# Side-chain chemistry of a minibinder against a BlaI/MecI/CopY family regulator

A protein surface that mixes arginines with tyrosines, threonines and methionine poses an awkward chemical problem. Its charged and hydroxyl groups are well solvated by water, so a binder must cover the nonpolar parts without leaving the polar ones stranded. The surface considered here belonged to a bacterial transcriptional regulator of the BlaI/MecI/CopY family, and the binder was a helical miniprotein of 91 residues. All structures and outcomes below were computed with a structural model, and although plausible, none was confirmed by measurement.

Target sequence: MGIRATEGAAGKAEPGSGDATPDRRSRIMGDLEAAVMDCVWELGTASVRDVHRCLLVRKPIAYTTVMTVMSRLAAKGMLVARPLERAYLYEATTGRHEFYAGVIRDFMSDALAGADRAVLAQFVDTVTERDREQLELLAQIIEEKRREGLSPR

Starting binder sequence: SEEEIRKLEDELESAQPDLFIYIVQRAEKRQGGELSDEQADALWKVIKGDEPPDEETKKLVAEIIALLSPEERAEAEKKMADVAAAKAKLQ

Predicted structure:
Amino acid sequence: MGIRATEGAAGKAEPGSGDATPDRRSRIMGDLEAAVMDCVWELGTASVRDVHRCLLVRKPIAYTTVMTVMSRLAAKGMLVARPLERAYLYEATTGRHEFYAGVIRDFMSDALAGADRAVLAQFVDTVTERDREQLELLAQIIEEKRREGLSPR
Amino acid sequence: SEEEIRKLEDELESAQPDLFIYIVQRAEKRQGGELSDEQADALWKVIKGDEPPDEETKKLVAEIIALLSPEERAEAEKKMADVAAAKAKLQ
Repeated sequence: MGIRATEGAAGKAEPGSGDATPDRRSRIMGDLEAAVMDCVWELGTASVRDVHRCLLVRKPIAYTTVMTVMSRLAAKGMLVARPLERAYLYEATTGRHEFYAGVIRDFMSDALAGADRAVLAQFVDTVTERDREQLELLAQIIEEKRREGLSPR
Repeated sequence: SEEEIRKLEDELESAQPDLFIYIVQRAEKRQGGELSDEQADALWKVIKGDEPPDEETKKLVAEIIALLSPEERAEAEKKMADVAAAKAKLQ
């Protein structure tokens, strides 16, 4: 039995094997897994060759590496094989928006539940530092929701 | 016809990775860890079947197959037969 050496392909991340509790959306994906999912979300349904071709646009990657990453994503339930006539195609089990909305929901319920004002303020400050346009969009959405909850009539 | 050949090529192109993924998922689960790059490459060489495997390739693939249950091995053999049938139709 060979121990797999530390020579992972770029972006190949090993999830920690010591944590069996799956709050998987807060520990999302390694870089290569994310790249594969991005390709599948963009293509809709994709063969292994389609995904490999999609990834090759950005950097060299071995075909066997793509297959092993896809096998691990399928084992996680993030991809499913769909036989169509004589072809085997893969698709994501959730859409990109639905997937990341779940990640955000889990983060809010686990990390920010019961957070006091100081913690929430620090969170907002962190968002502001990263992307002012996203903060302004978030503020607009919050204001719209607040008006909906307070609308007379 | 050219359309039939194209469909058979697409079928083979899908069936080989499907077999690879089937085996890798189950072998990694039973071993509790990832296969080495050498093991994955050896398995793919055998599935592609473009040339006879050398002794090192045979040894690496045998190690992988030994991780499978009898039921998983039987299913892998069935999938390999499907690959072989698809290749034969292209000749």

In the starting model, the binder's helix 1 ran across the site, from the target's Arg86 and the strand residues Ala87, Tyr88 and Tyr90 to a helical face carrying Met67, Ser71 and Arg72. The loop that followed also reached the target's Arg72, and the binder's helix 2 lay against the target's Tyr63, Thr64 and Met67. Each trial made one or two edits to the running best, initially the starting design, and was compared with it.

## The polar rim

Trial 1 combined E28V with D41E, and the variant underperformed the starting design in silico by a wide margin. The binder's Glu28, in helix 1, had formed a salt bridge with the target's Arg72, while its Asp41, in helix 2, had hydrogen-bonded to the target's Thr64. Valine cannot pair with an arginine, and glutamate holds its carboxylate one methylene farther out than aspartate does. Either edit could have mattered, but the variant could not be placed reliably on the target, and their effects were not separable.

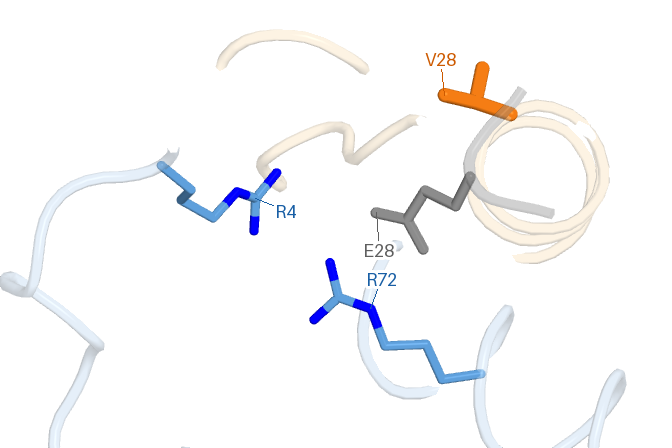
The E28V edit near the target's Arg4 and Arg72, with the variant laid onto the earlier pose, the old side chain in gray, the new one in orange and target residues in blue. In every panel, a dashed line is a polar contact in that particular model; some don't hold up in repeat predictions, and the text doesn't count them.

Trial 2 introduced E13A, and predicted binding was weaker. The binder's Glu13, in helix 1, had made a salt bridge with the target's Arg49, which alanine only grazed. Alanine suits a helix well, so the cost more likely came from the loss of charge and reach.

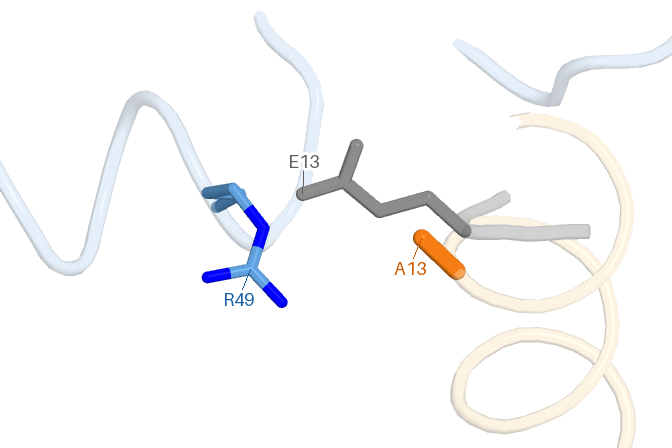
The E13A edit beside the target's Arg49.

In trial 3, D41V was inferior by the score. Valine offered no acceptor for the hydroxyl of the target's Thor64-side of the site, so the hydrogen bond made by the binder's Asp41 gave way to a marginal contact with Thr64. Farther away, the binder's Glu11 stopped packing against the target's Arg86. This edge of helix 2 appeared to be better served by a polar partner than by a small hydrophobic one.

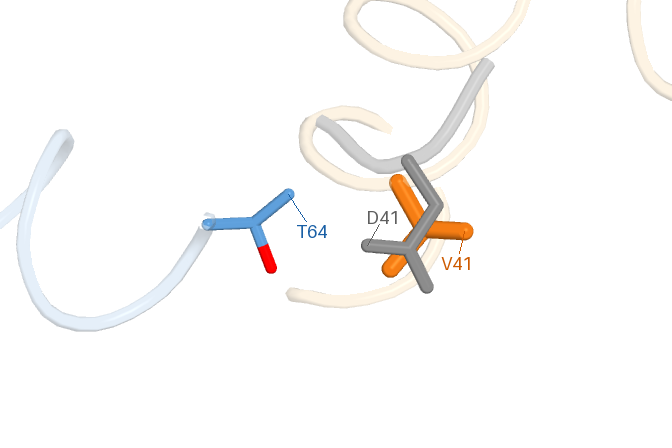
The D41V edit beside the target's Thr64.

Trial 4 paired K7R with D37F and underperformed in silico. Neither lysine nor arginine at binder position 7, in helix 1, kept a steady contact with the target. In helix 2, Asp37 had likewise made none, and the phenylalanine that replaced it merely brushed the target's Thr64. Meanwhile, the binder's Phe20 lost its packing against the target's Thr68. The new ring may have disturbed that region while burying little of itself, although K7R could also have contributed.

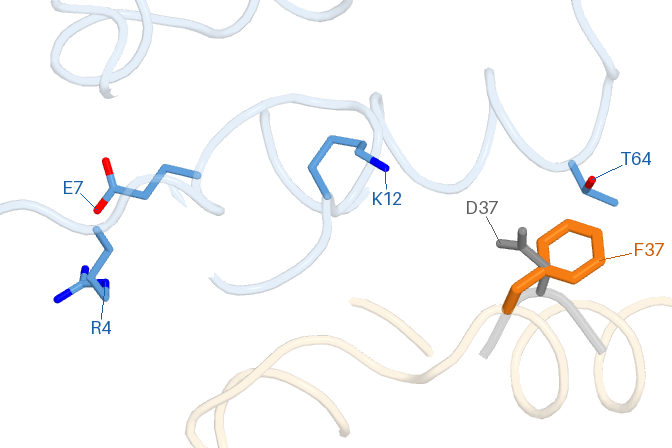
The D37F edit with the target's Arg4, Glu7, Lys12 and Thr64.

## The strand contact, the helical face and the binder's loop

Trial 5 tested S14Y, for which predicted binding was weaker. The binder's Ser14 had nestled against the target's Ala87 and Tyr88 and hydrogen-bonded to the Tyr88 backbone. Tyrosine still packed against both and reached the target's Pro83, but the hydrogen bond disappeared and the binder shifted. Although the binder's Ile21 gained contact with Tyr88, its Pro17 came away from the target's Val48 and Met67, and its Glu11 no longer packed against Arg86. A small hydroxyl side chain probably let helix 1 approach the strand in a way that a bulky ring could not.

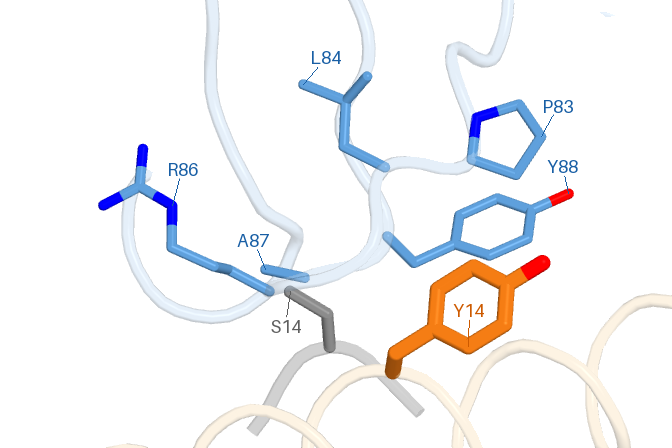
The S14Y edit among the target's Pro83, Leu84, Arg86, Ala87 and Tyr88.

F20W and L35V, made together in trial 6, were far inferior by the score. The binder's Phe20 had rested on the target's Met67 and Thr68, whereas Leu35, in the binder's loop, had no persistent target contact. The model found no dependable binding arrangement for the variant. The larger indole may have crowded the helical face, or the shorter, β-branched valine may have altered the loop, and the trial did not distinguish these possibilities.

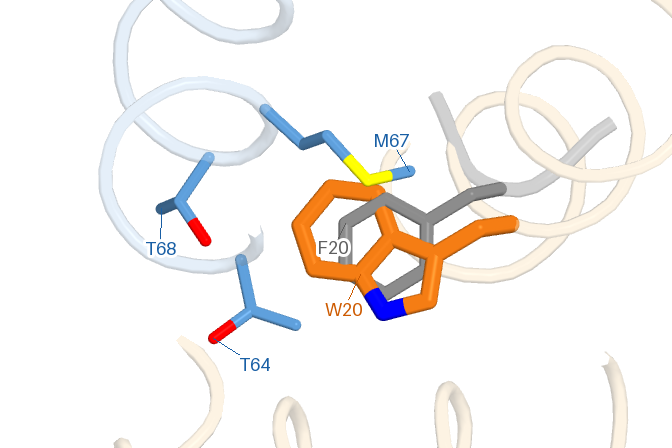
The F20W edit beside the target's Thr64, Met67 and Thr68.

With E34L, in trial 7, the design underperformed in silico. The binder's Glu34, in the loop, had both packed against the target's Arg72 and formed a salt bridge with it. Leucine preserved the packing alone. The comparison suggested that covering the arginine's aliphatic stem was no substitute for pairing with its guanidinium group.

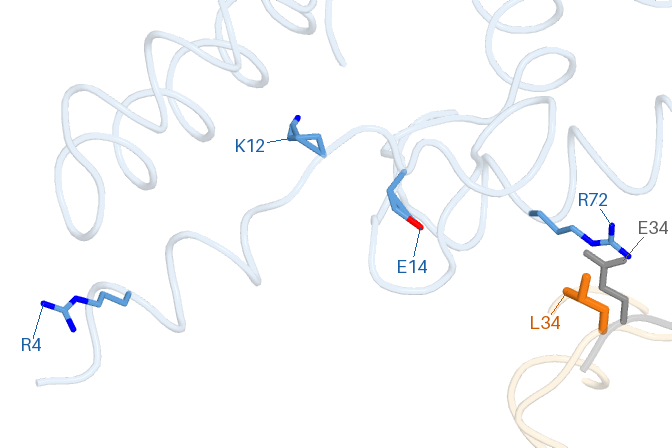
The E34L edit with the target's Arg4, Lys12, Glu14 and Arg72.

Trial 8 joined I21S to E34V, and predicted binding was much weaker. The binder's Ile21 had packed against the target's Ser71 and Tyr90, spanning the helical and strand parts of the site. Serine removed most of that nonpolar bulk, while valine at binder position 34 removed a carboxylate that had paired with Arg72. The variant's position on the target was left uncertain. Trial 7 had pointed to a cost for losing that acid, but the share due to I21S remained unknown.

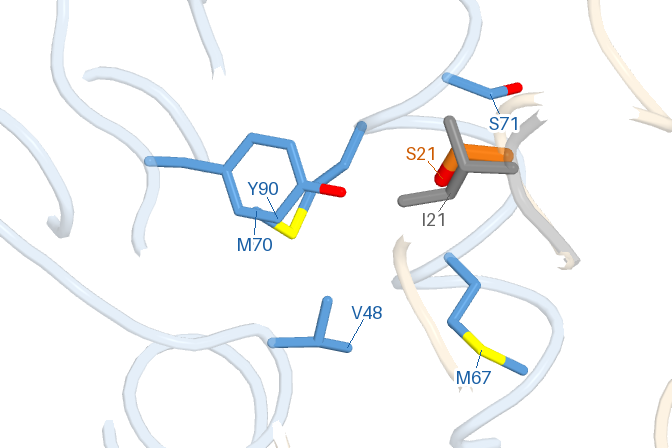
The I21S edit, with the variant laid onto the earlier pose, among the target's Val48, Met67, Met70, Ser71 and Tyr90.

## Helix 2, the adjoining loop and the Arg49 contact

Trial 9 made the edit D37P, which was about level with the running best by the score. Like the aspartate before it, proline at this binder position formed no lasting contact with the target. Proline is often accommodated near the start of a helix, which may explain its tolerance this early in helix 2. The edit was not retained.

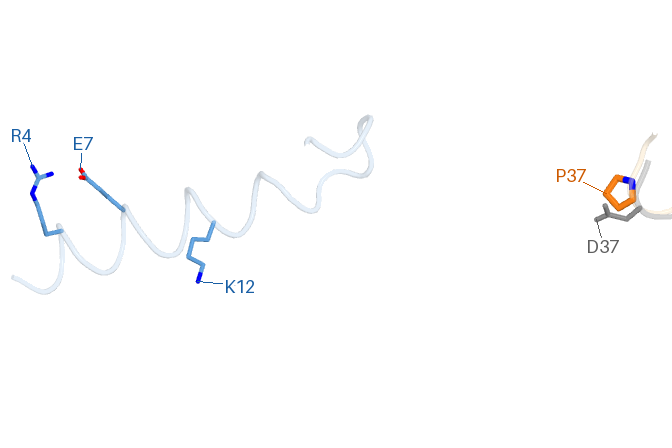
The D37P edit with the target's Arg4, Glu7 and Lys12.

In trial 10, E13I was inferior by the score. Isoleucine made only glancing contact with the target's Arg49 in place of the glutamate's salt bridge, and the binder's Ile21 lost its packing against the target's Tyr90. Both a small and a larger nonpolar residue had now fallen short at binder position 13, which implicated the missing charge more than size.

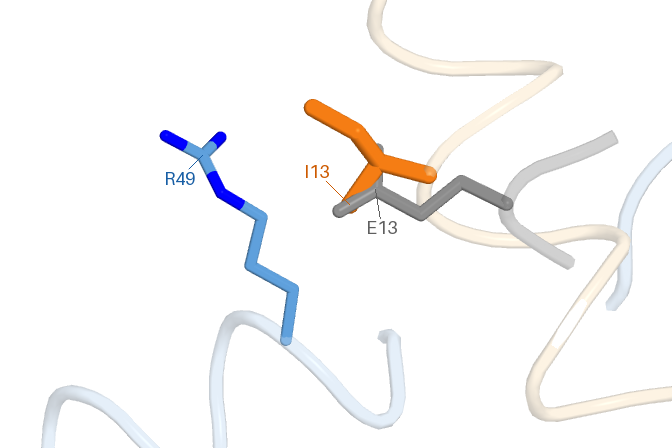
The E13I edit beside the target's Arg49.

L35E, in trial 11, greatly underperformed in silico. The binder's Leu35 had not engaged the target steadily, and glutamate only skimmed the target's Thr68 and Arg72, forming no salt bridge. Packing was lost along helix 1, between the binder's Glu11 and the target's Arg86, Ser14 and the target's Ala87, and Phe20 and the target's Thr68. Such dispersed losses suggested that the leucine helped organize the binder itself, perhaps by anchoring the loop against its helices.

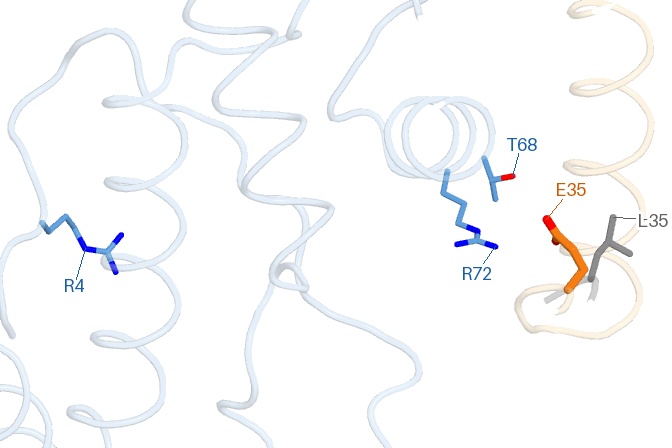
The L35E edit near the target's Arg4, Thr68 and Arg72.

Trial 12 introduced D37E and left predicted binding essentially unchanged. The longer acid still found no steady partner on the target. Together with the proline result, this suggested that binder position 37 contributed little to recognition, and the starting design remained the running best.

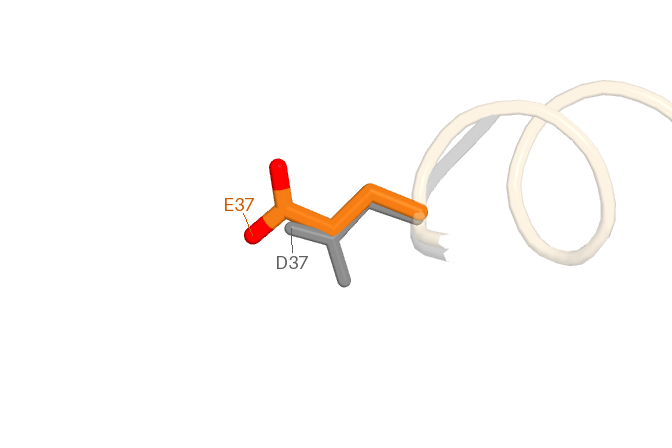
The D37E edit, with the old binder laid onto the new pose and no target residue close enough to be drawn.

For W44V, in trial 13, predicted binding was far weaker. The binder's Trp44, in helix 2, had spread its indole over the target's Tyr63, Thr64 and Met67. Valine is hydrophobic too, but much too small to cover the same patch, and the model no longer settled on a trustworthy complex. Because this edit stood alone, it gave good reason to regard the tryptophan as an anchor.

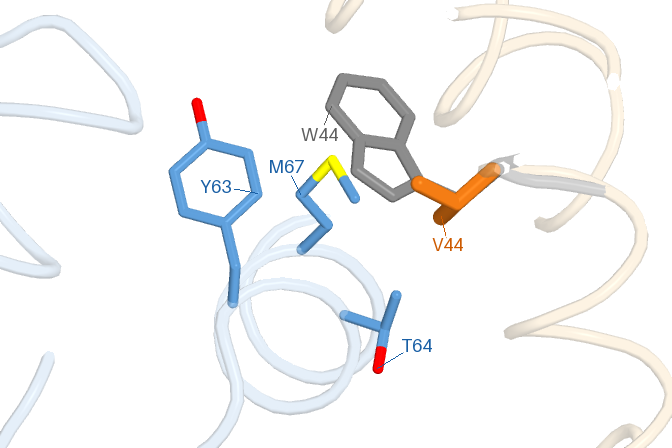
The W44V edit, with the variant laid onto the earlier pose, beside the target's Tyr63, Thr64 and Met67.

## Along helix 1

Trial 14 tested D18N, which outperformed the starting design in silico. The binder's Asp18 had packed against the target's Tyr88. Asparagine kept that contact and added a hydrogen bond to the target's Tyr90. An amide has nearly the shape of a carboxylate, but it can donate as well as accept hydrogen bonds and costs less to withdraw from water, which plausibly suited these tyrosines. The D18N variant became the running best.

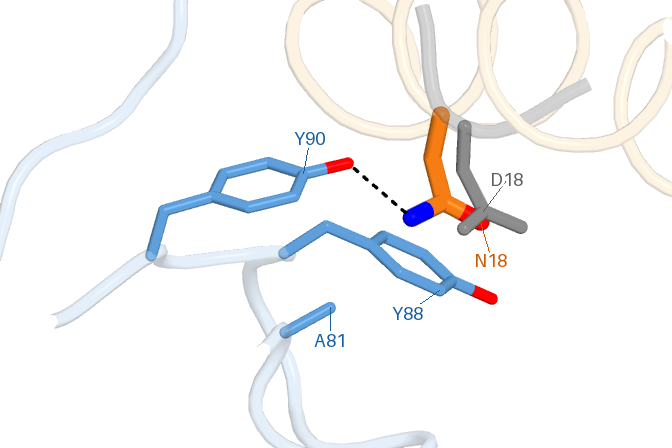
The D18N edit beside the target's Ala81, Tyr88 and Tyr90.

Trial 15 added Q25E to that design, and the result was far inferior by the score. The binder's Gln25 had packed against the target's Ala75, and glutamate did the same. A hydrogen bond from Gln25 to the backbone of the target's Ser71, present at the start, was already absent from the running best. The contacts therefore did not account for the drop, and the edit was set aside.

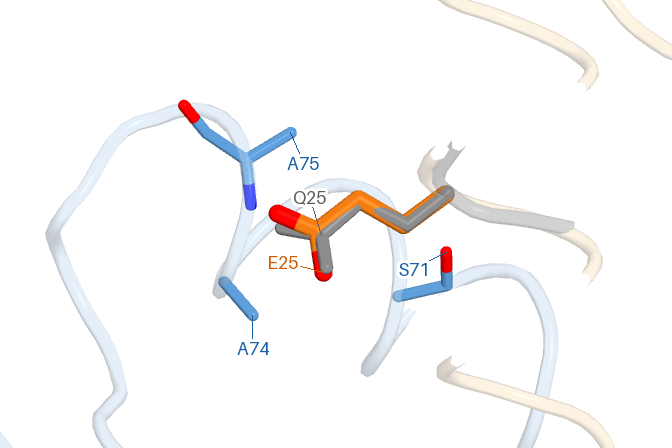
The Q25E edit beside the target's Ser71, Ala74 and Ala75.

With K7S, in trial 16, predicted binding was stronger. Neither the binder's Lys7 nor the serine replacing it touched the target consistently, so no direct contact explained the gain. Removing a positive charge may have eased long-range repulsion from the target's Arg86, but this was only an inference. The running best now carried K7S and D18N.

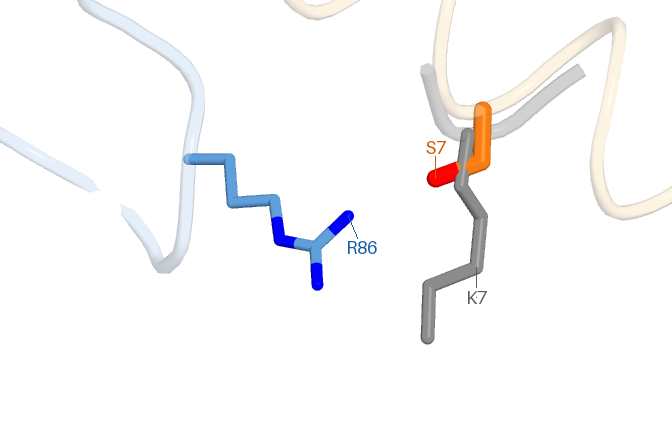
The K7S edit with the target's Arg86.

Trial 17 combined E13D with Q25E and was superior by the score, so both edits were kept. Aspartate at binder position 13 preserved the packing and salt bridge with the target's Arg49, consistent with a preference for an acid there. Glutamate at binder position 25 packed against the target's Ala74 and Ala75, just as glutamine had in the running best. These unchanged contacts did not explain the improvement, and neither edit could be credited individually. Q25E had fared very differently in trial 15, without K7S and E13D, so its effect may have depended on the surrounding sequence.

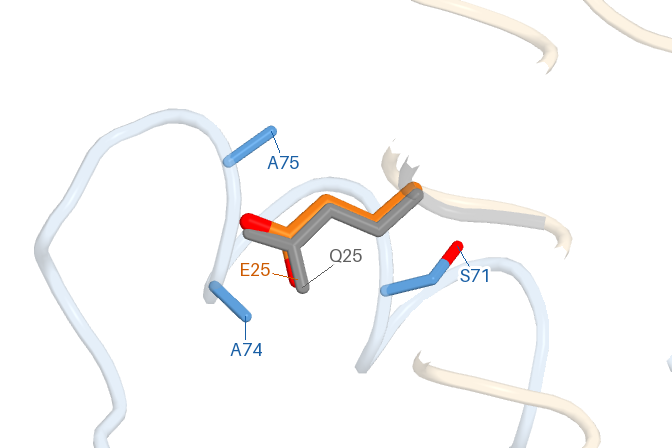
The Q25E edit, made together with E13D, beside the target's Ser71, Ala74 and Ala75.

## The resulting interface

The best design overall came from trial 17 and carried K7S, E13D, D18N and Q25E. It far outperformed the starting design in silico, and its interface was modelled with confidence.

Final binder sequence: SEEEIRSLEDELDSAQPNLFIYIVERAEKRQGGELSDEQADALWKVIKGDEPPDEETKKLVAEIIALLSPEERAEAEKKMADVAAAKAKLQ

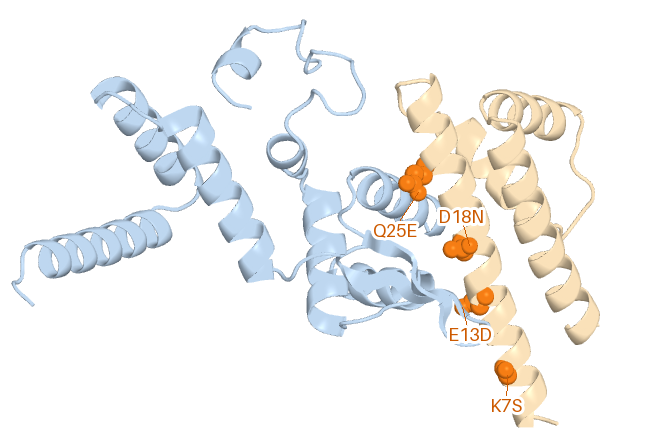
The whole final complex, with the target in pale blue, the binder in pale orange and the side chains that differ from the start as orange spheres.

The predictions favored a hydrophobic center bordered by acids. In the center, the binder's Trp44 supplied a broad aromatic surface for the target's Tyr63, Thr64 and Met67. The binder's Pro17, Phe20 and Ile21 also packed around Met67, although none was edited alone. At the border, the model preferred carboxylates at binder positions 13 and 34, facing the target's Arg49 and Arg72. The binder's Glu11 and Glu28 made further salt bridges, to Arg86 and Arg72 respectively, whose individual value was not isolated.

The favored polar contacts came from short binder side chains: Ser14 to the target's Tyr88 backbone, Asn18 to its Tyr90 and Asp41 to its Thr64. Away from direct contact, serine was preferred to lysine at binder position 7, position 37 tolerated proline or glutamate, and position 25 gave no simple rule. The binder's Lys89 remained near the like-charged Arg86 of the target, a possible liability that went untested. Above all, the predictions argued against shrinking the binder's Trp44, placing an acid at its Leu35, putting a bulky ring at its Ser14, or exchanging its paired acids for nonpolar residues.